The nanobody covers a stretch of strands and adjoining loops on its target, a DUF3168 domain-containing protein from Micrococcaceae. This surface offers aromatic and aliphatic side chains to pack against and a strand whose backbone is open to hydrogen bonding. All structures and effects on binding here are computed, not measured, and may be mistaken.

Target sequence: MDADLELFLTGFIRSELALIGTPVTQGVFVSNAFPADARPKLVVVMDNGGPSTSIITSQPSVGITVMAGDDPSQGAEAKELARLVKMIVKDSARADPGNPVAAVLNSSGPFRITEEGGQPSYYLTFELAVVGQPFE

Starting nanobody: QVQLQESGGGLVQAGGSLRLSCAASGSIGPVFKNGWYRQAPGKEREQVAGITGKGWTSYADSVKGRFTISRDNDTVYLQMNSLKPEDTAVYYCAALYFNPEYPDRLDLYWGQGTQVTVSS

Folding the sequences together gives this model.
Amino acid sequence: MDADLELFLTGFIRSELALIGTPVTQGVFVSNAFPADARPKLVVVMDNGGPSTSIITSQPSVGITVMAGDDPSQGAEAKELARLVKMIVKDSARADPGNPVAAVLNSSGPFRITEEGGQPSYYLTFELAVVGQPFE
Amino acid sequence: QVQLQESGGGLVQAGGSLRLSCAASGSIGPVFKNGWYRQAPGKEREQVAGITGKGWTSYADSVKGRFTISRDNDTVYLQMNSLKPEDTAVYYCAALYFNPEYPDRLDLYWGQGTQVTVSS
């Protein structure tokens, strides 16, 4: 049975940002979908798919979009937030009940996203080893 | 400059099918990811399907088993089967490309959108 990887990662990122507790980590909206209304700071987690390696294991690619600020010429806050999110996700393979992440196999970024008229944003990618929960 | 052009939208009865196409033109570098997004009035723009440069696919839960994303060269498709009224939205294709000059940058492009309307 596959785990809900996006649910786990959004919750984990939200909790870890709160624990860091600096101005850059405050007021961050963490989600698996882009909100309809504008947000000052946004982290969006998407499972991009990947191979199944057994009935209950897989190696998905996860993409994370990090946005902050309102001036496309000024990317420093979004970059710092992306660096923090990268560190958080790289440390997500902890031995907790219900944690689907067995290992972080690879990580890349932050990549600066260029988009006309867009909020400053960066993209992170991770390859994860993921284990689903067995049936009881 | 890359341009994306959607086609294939329209009006269809519930239970029907449509196939959307997204053709890319211009100076195209290696693709990082393609995606189909949709937005109904007053709702979030959501990714309904994605395909990575390596060809791995992903789908929103609401469309799994009904929609299929594929790519053939510079054209990305979304086959939509068993359509429901809640699939009514403007559908956008998006592409994220590696920047040819800076390895730490990605270039994001959107199409203009195509309306899909599913009547009951």
């Amino acid at each position: 049975m596959d785990a809900d990887l996006e649910l786990f990662l959004t919750g984990f990122i939200r909790s870890e940002l709160a624990l860091i507790g600096t101005p850059v980590t405050q007021g961050v909206f963490v989600s698996n979908a882009f909100p309809a209304d504008a947000r000052p700071k946004l982290v969006v987690v998407m499972d991009n798919g990947g191979p199944s390696t057994s009935i209950i294991t897989s190696q998905p690619s996860v993409g994370i979009t990090v946005m902050a600020g309102d001036d496309p010429s000024q990317g420093a806050e979004a970059k710092e937030l992306a660096r923090l999110v990268k560190m958080i996700v790289k440390d997500s393979a902890r031995a907790d009940p219900g944690n689907p992440v067995a290992a972080v196999l690879n990580s890349s970024g932050p990549f600066r996203i260029t988009e006309e008229g867009g909020q400053p944003s960066y993209y992170l990618t991770f390859e994860l080893a993921v284990v689903g929960q067995p049936f009881e | 400059q890359v341009q994306l052009q959607e086609s294939g939208g329209g009006l269809v009865q519930a239970g029907g099918s449509l196939r959307l196409s997204c053709a890319a033109s211009g100076s195209i570098g290696p693709v990082f990811k393609n995606g189909w997004y949709r937005q109904a009035p007053g709702k979030e723009r959501e990714q309904v399907a994605g395909i990575t440069g390596k060809g791995w696919t992903s789908y929103a839960d609401s469309v799994k088993g009904r929609f299929t994303i594929s790519r053939d060269n510079d054209t990305v498709y979304l086959q939509m089967n068993s359509l429901k009224p809640e699939d009514t939205a403007v559908y956008y294709c998006a592409a994220l490309y590696f920047n040819p000059e800076y390895p730490d940058r990605l270039d994001l492009y959107w199409g203009q959108g195509t309306q899909v309307t599913v009547s009951s």

Each step alters the parent, meaning the best design so far. Replacements are always in the binder, and numbering is sequential along each chain, not by an antibody scheme.

Problem 1. In CDR3, Asp104 makes a backbone hydrogen bond with target Arg112, and Asp107 bonds to target Thr114. What does D104H/D107N do?

Solution. It is expected to reduce affinity greatly, and no reliable binding pose emerges. Losing two negative charges may unsettle the loop, but neither replacement can be singled out.

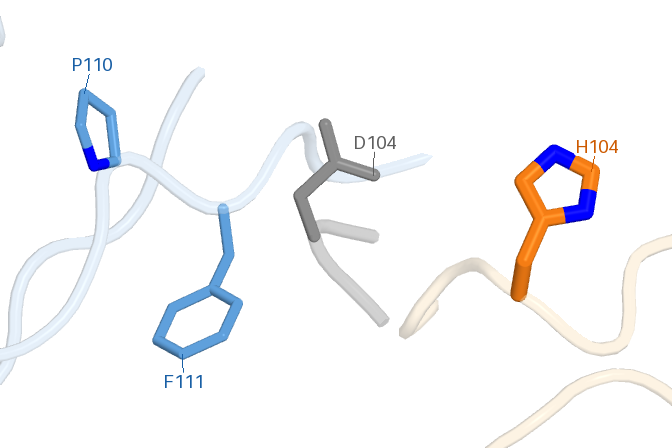
D104H overlaid on the parent's pose near target Pro110 and Phe111, with the old side chain gray, the new one orange and target residues blue. Here and below, any dashes link polar atoms that lie close in one sampled model; the text counts only contacts that most of the models share.

Problem 2. Phe32 in CDR1 rests on target Tyr123 and Thr125, while binder Asp104 pairs with the target's Arg112 backbone. How does F32Y/D104N fare?

Solution. It scores far below the parent and cannot be placed with confidence. Burying a hydroxyl, removing a charge, or both could be responsible.

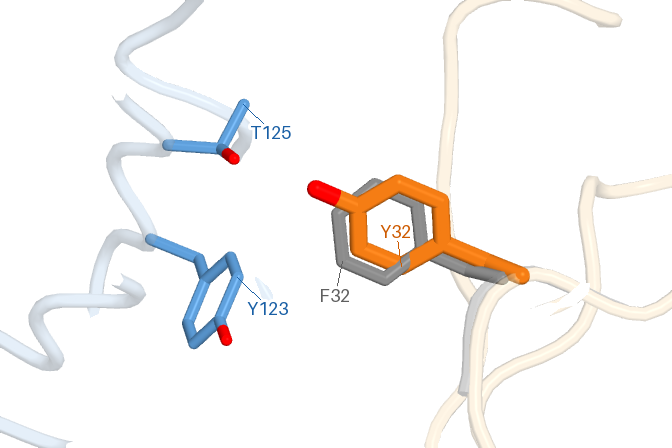
F32Y overlaid on the parent's pose, with target Tyr123 and Thr125.

Problem 3. In CDR3, Pro103 grazes target Phe111. Binder Leu108 lies against target Ile113 and Glu115 and pairs with the Thr114 backbone. What follows from P103L/L108P?

Solution. The predicted effect is strongly negative, with no dependable pose. Proline lacks the amide hydrogen used in strand pairing, a plausible problem at 108, though either replacement could reshape the loop.

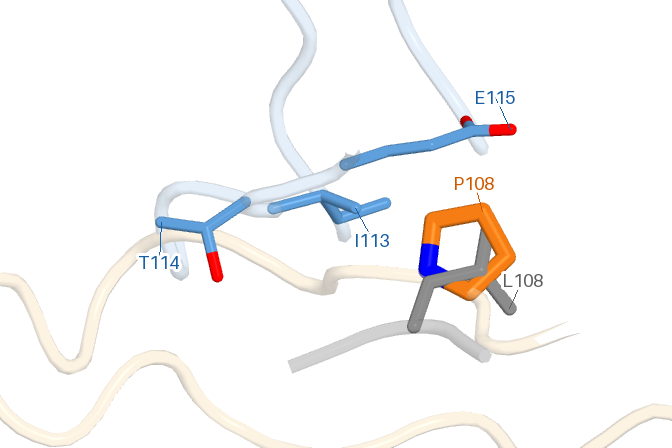
L108P overlaid on the parent's pose, with target Ile113, Thr114 and Glu115.

Problem 4. Binder Phe32 contacts target Tyr123 and Thr125, and Trp56 in CDR2 covers target Gly50 and Pro51. What about F32H/W56Q?

Solution. Predicted affinity falls sharply, and the binding position becomes uncertain. Both replacements trade a large hydrophobic face for something smaller and more polar, which probably costs packing.

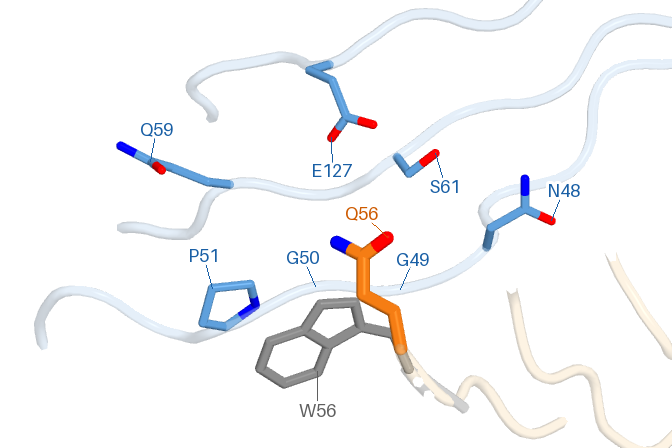
W56Q amid target residues including Asn48, Gly50 and Pro51.

Problem 5. In CDR1, Phe32 meets target Tyr123 and Thr125, and its neighbour Lys33 hydrogen-bonds to target Asn48. How does F32K/K33S compare?

Solution. This pair scores below the parent and yields no trustworthy pose. A charge on the aromatic patch may be unwelcome, and serine may be too short to reach target Asn48.

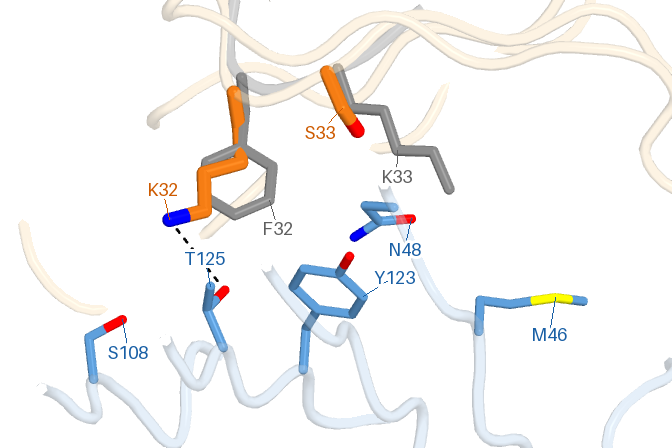
F32K/K33S with target residues including Asn48, Tyr123 and Thr125.

Problem 6. Phe98 in CDR3 has no consistent contact with the target. What does F98W bring?

Solution. It is expected to enhance affinity and is carried forward. Trp98 reaches target Phe111. Binder Tyr37 and the Arg45 backbone now engage target Phe34, and binder Leu96 meets target Tyr123. Meanwhile, binder Glu44 leaves target Ala36, and binder Lys54 loses its salt bridge to target Glu127. The benefit may come from this broader resettling rather than the new ring contact.

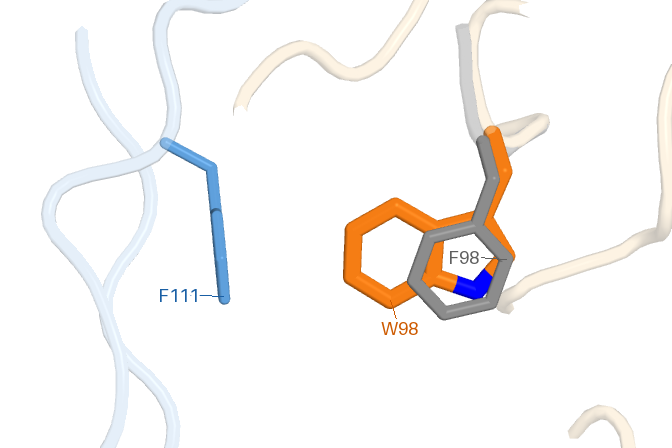
F98W beside target Phe111.

Problem 7. Arg105 in CDR3 only brushes target Arg112 and Thr114. What happens when R105E reverses its charge?

Solution. The predicted effect is negative. Glu105 settles against target Arg112, a seemingly suitable partner, while binder Asp61 ends up near the like charge of target Asp2. That repulsion might contribute, but the contacts give no clear explanation.

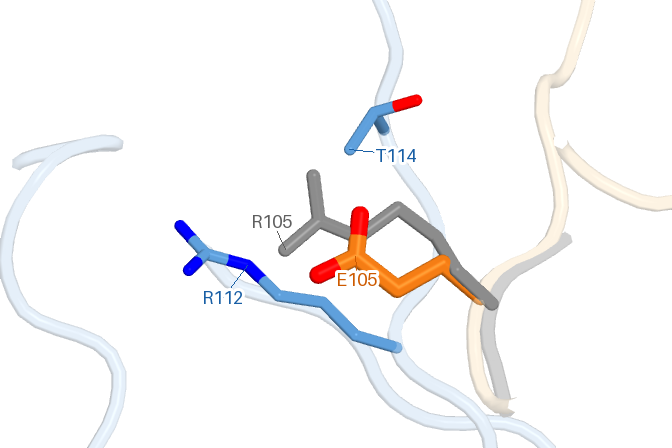
R105E with target Arg112 and Thr114.

Problem 8. Binder Phe32 sits on target Tyr123 and Thr125, and binder Asp107 now only skims target Thr114. Where does F32S/D107H land?

Solution. It scores far below the parent, with an unresolved pose. Serine gives up most of the hydrophobic surface at 32, although the histidine could also hurt.

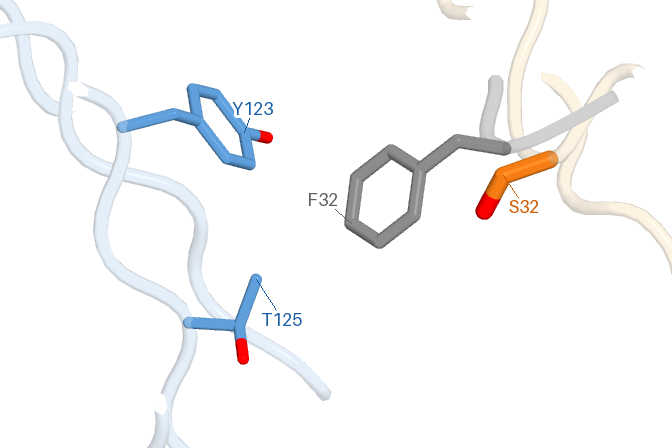
F32S overlaid on the parent's pose, with target Tyr123 and Thr125.

Problem 9. Gly53 in CDR2 makes no lasting target contact. What is the effect of G53S?

Solution. Predicted affinity is essentially unchanged, and the parent stays. Serine finds no partner either, suggesting room for a small side chain but nothing to gain.

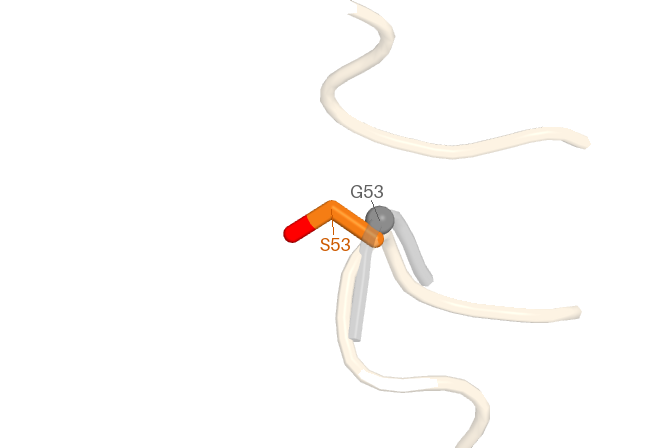
G53S, with no target residue close enough to draw.

Problem 10. In CDR2, Thr57 lightly touches target Asn48 and Gly49. Binder Ser58 contacts target Asn48 and bonds to the Asp47 backbone. What does T57G/S58A do?

Solution. It is expected to reduce affinity. Gly57 keeps the light contacts and Ala58 still meets target Asn48, but the hydrogen bond disappears, as does binder Tyr37's contact with target Phe34. The missing hydroxyl or glycine's flexibility could explain the decline.

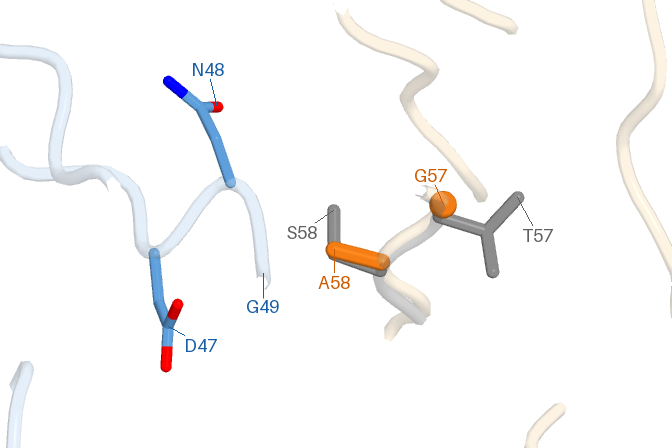
T57G/S58A with target Asp47, Asn48 and Gly49.

Problem 11. Binder Leu108 lies against target Ile113 and Glu115, its backbone paired with target Thr114. How does L108Y fare?

Solution. The predicted effect is strongly negative, and no convincing complex forms. The site appears selective for shape, and a long, flat ring may disturb the strand pairing.

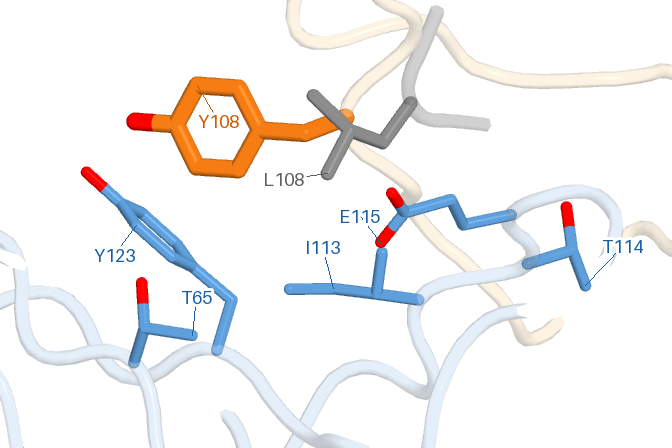
L108Y overlaid on the parent's pose, with target residues including Ile113, Thr114 and Glu115.

Problem 12. In CDR3, Leu96 presses on target Tyr123, and Arg105 grazes target Arg112 and Thr114. What follows from L96I/R105E?

Solution. The variant scores far below the parent. Ile96 loses hold of the target, while Glu105 keeps only the glancing contacts. Backbone bonds from binder Arg45 to target Phe34 and binder Asp104 to target Arg112 vanish. Isoleucine's branching near the backbone may fit poorly, but R105E was already unfavorable alone.

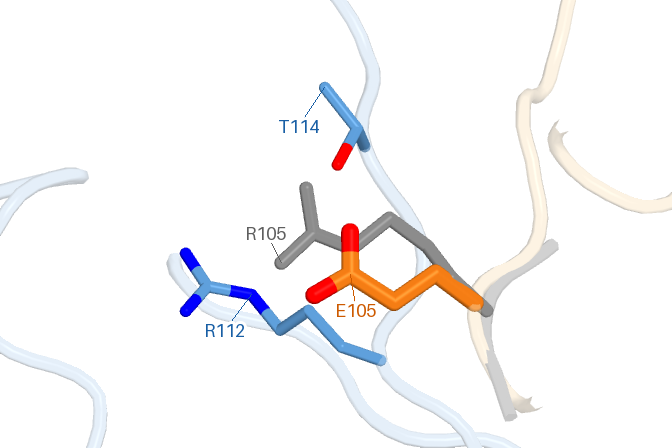
R105E, from L96I/R105E, with target Arg112 and Thr114.

Problem 13. Binder Asp104 bonds through its backbone to target Arg112. What does D104Y do?

Solution. A large reduction in affinity is expected, with no reliable pose. Tyrosine could in principle make the same backbone bond, so aspartate's size or charge may matter to the loop's shape.

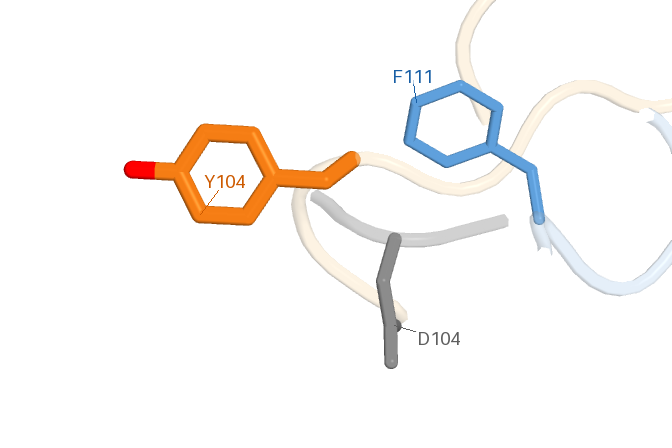
D104Y overlaid on the parent's pose, with target Phe111.

Problem 14. Trp98 in CDR3 leans on target Phe111. How does W98H compare?

Solution. It scores about level with the parent, which keeps Trp98. Histidine makes no persistent target contact, so touching Phe111 from this position seems dispensable.

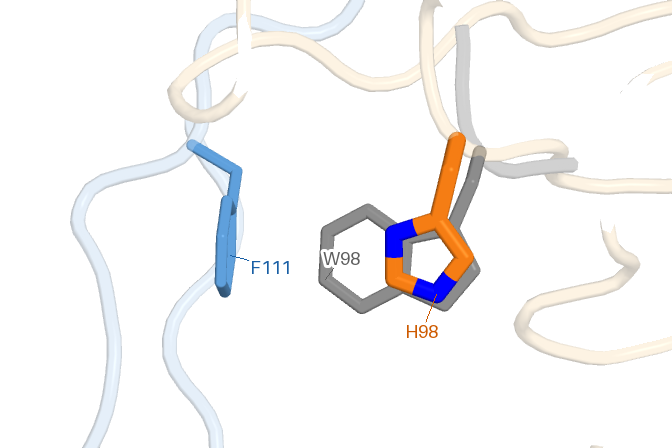
W98H beside target Phe111.

Problem 15. L108V shortens the CDR3 leucine that contacts target Ile113 and Glu115 and pairs with target Thr114. What results?

Solution. The predicted effect is severely negative, and the pose is uncertain. With both valine and tyrosine disfavored, the site probably requires leucine's particular reach and shape.

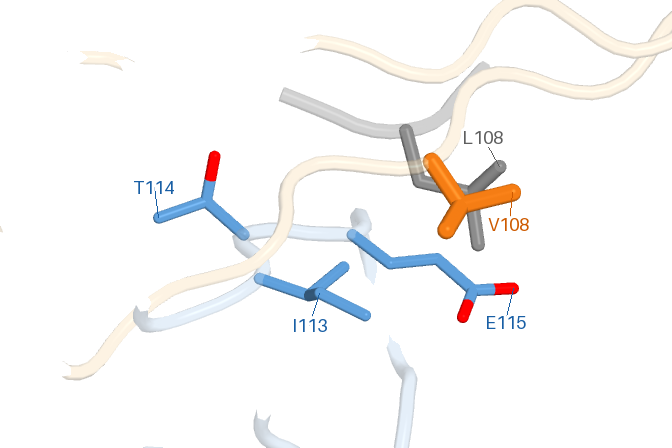
L108V overlaid on the parent's pose, with target Ile113, Thr114 and Glu115.

Problem 16. In CDR1, Phe32 rests on target Tyr123 and Thr125, while Asn34 has no regular target contact. What does F32L/N34D do?

Solution. It is expected to enhance affinity greatly and becomes the parent. Leu32 keeps target Tyr123 but not Thr125, and Asp34 gains no stable contact. Leucine may fit better while staying hydrophobic, or aspartate may act within the binder; the contacts do not settle which.

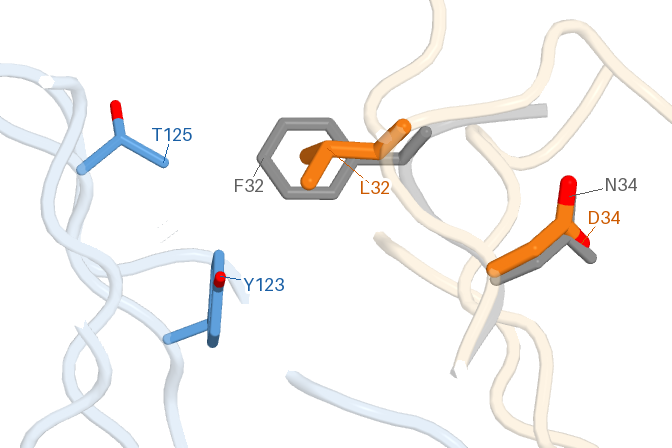
F32L/N34D with target Tyr123 and Thr125.

Problem 17. Ile28 in CDR1 has no stable target contact, and Arg105 in CDR3 brushes target Arg112. How does I28N/R105E fare?

Solution. The predicted effect is positive, and both replacements are kept. Asn28 remains unengaged, Glu105 only brushes target Arg112, and binder Asp104 loses its backbone bond to that residue, none of which explains the gain. Since R105E was unfavorable earlier, I28N or the changed parent may make the difference.

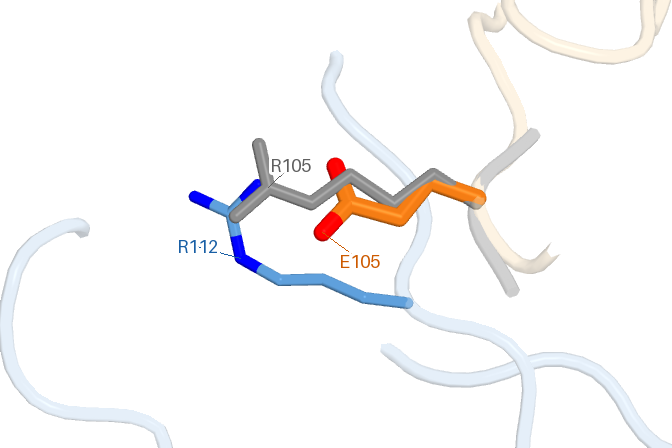
R105E, from I28N/R105E, with target Arg112.

The best design overall carries I28N/F32L/N34D/F98W/R105E and scores far above the start, with a confidently modelled interface.

Final nanobody: QVQLQESGGGLVQAGGSLRLSCAASGSNGPVLKDGWYRQAPGKEREQVAGITGKGWTSYADSVKGRFTISRDNDTVYLQMNSLKPEDTAVYYCAALYWNPEYPDELDLYWGQGTQVTVSS

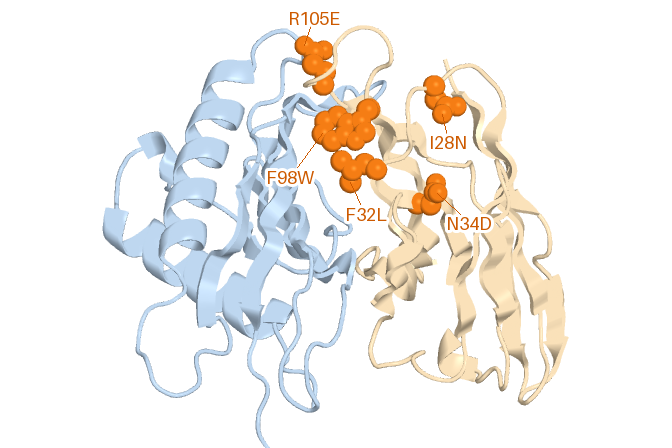
The final complex, with the target pale blue, the binder pale orange and side chains that differ from the start as orange spheres.

The predictions favor a binder whose CDR3 runs along the target's strand, with Leu106 and Leu108 supplying backbone bonds to target Arg112 and Thr114. These leucines, with binder Leu96 and Leu32, cover the hydrophobic patch of target Phe111, Ile113 and Tyr123. Leucine at binder position 108 is the clearest preference. Position 32 appears to suit a nonpolar side chain, though it was never changed alone, while 98 accepts tryptophan or histidine.

Around this core, the favored binder keeps Lys33 bonding to target Asn48, the Ser58 hydroxyl on the target's Asp47 backbone, and the broad Trp56 ring over target Gly50 and Pro51. Its framework adds Tyr37 and Arg45 against target Phe34, and Trp110 bonding to target Glu115. The predictions argue against valine or tyrosine at binder position 108 and tyrosine at 104. Less firmly, because the evidence comes from paired replacements, they also discourage proline at 108, polar residues at 32 or 56, isoleucine at 96, and trimming Thr57 and Ser58.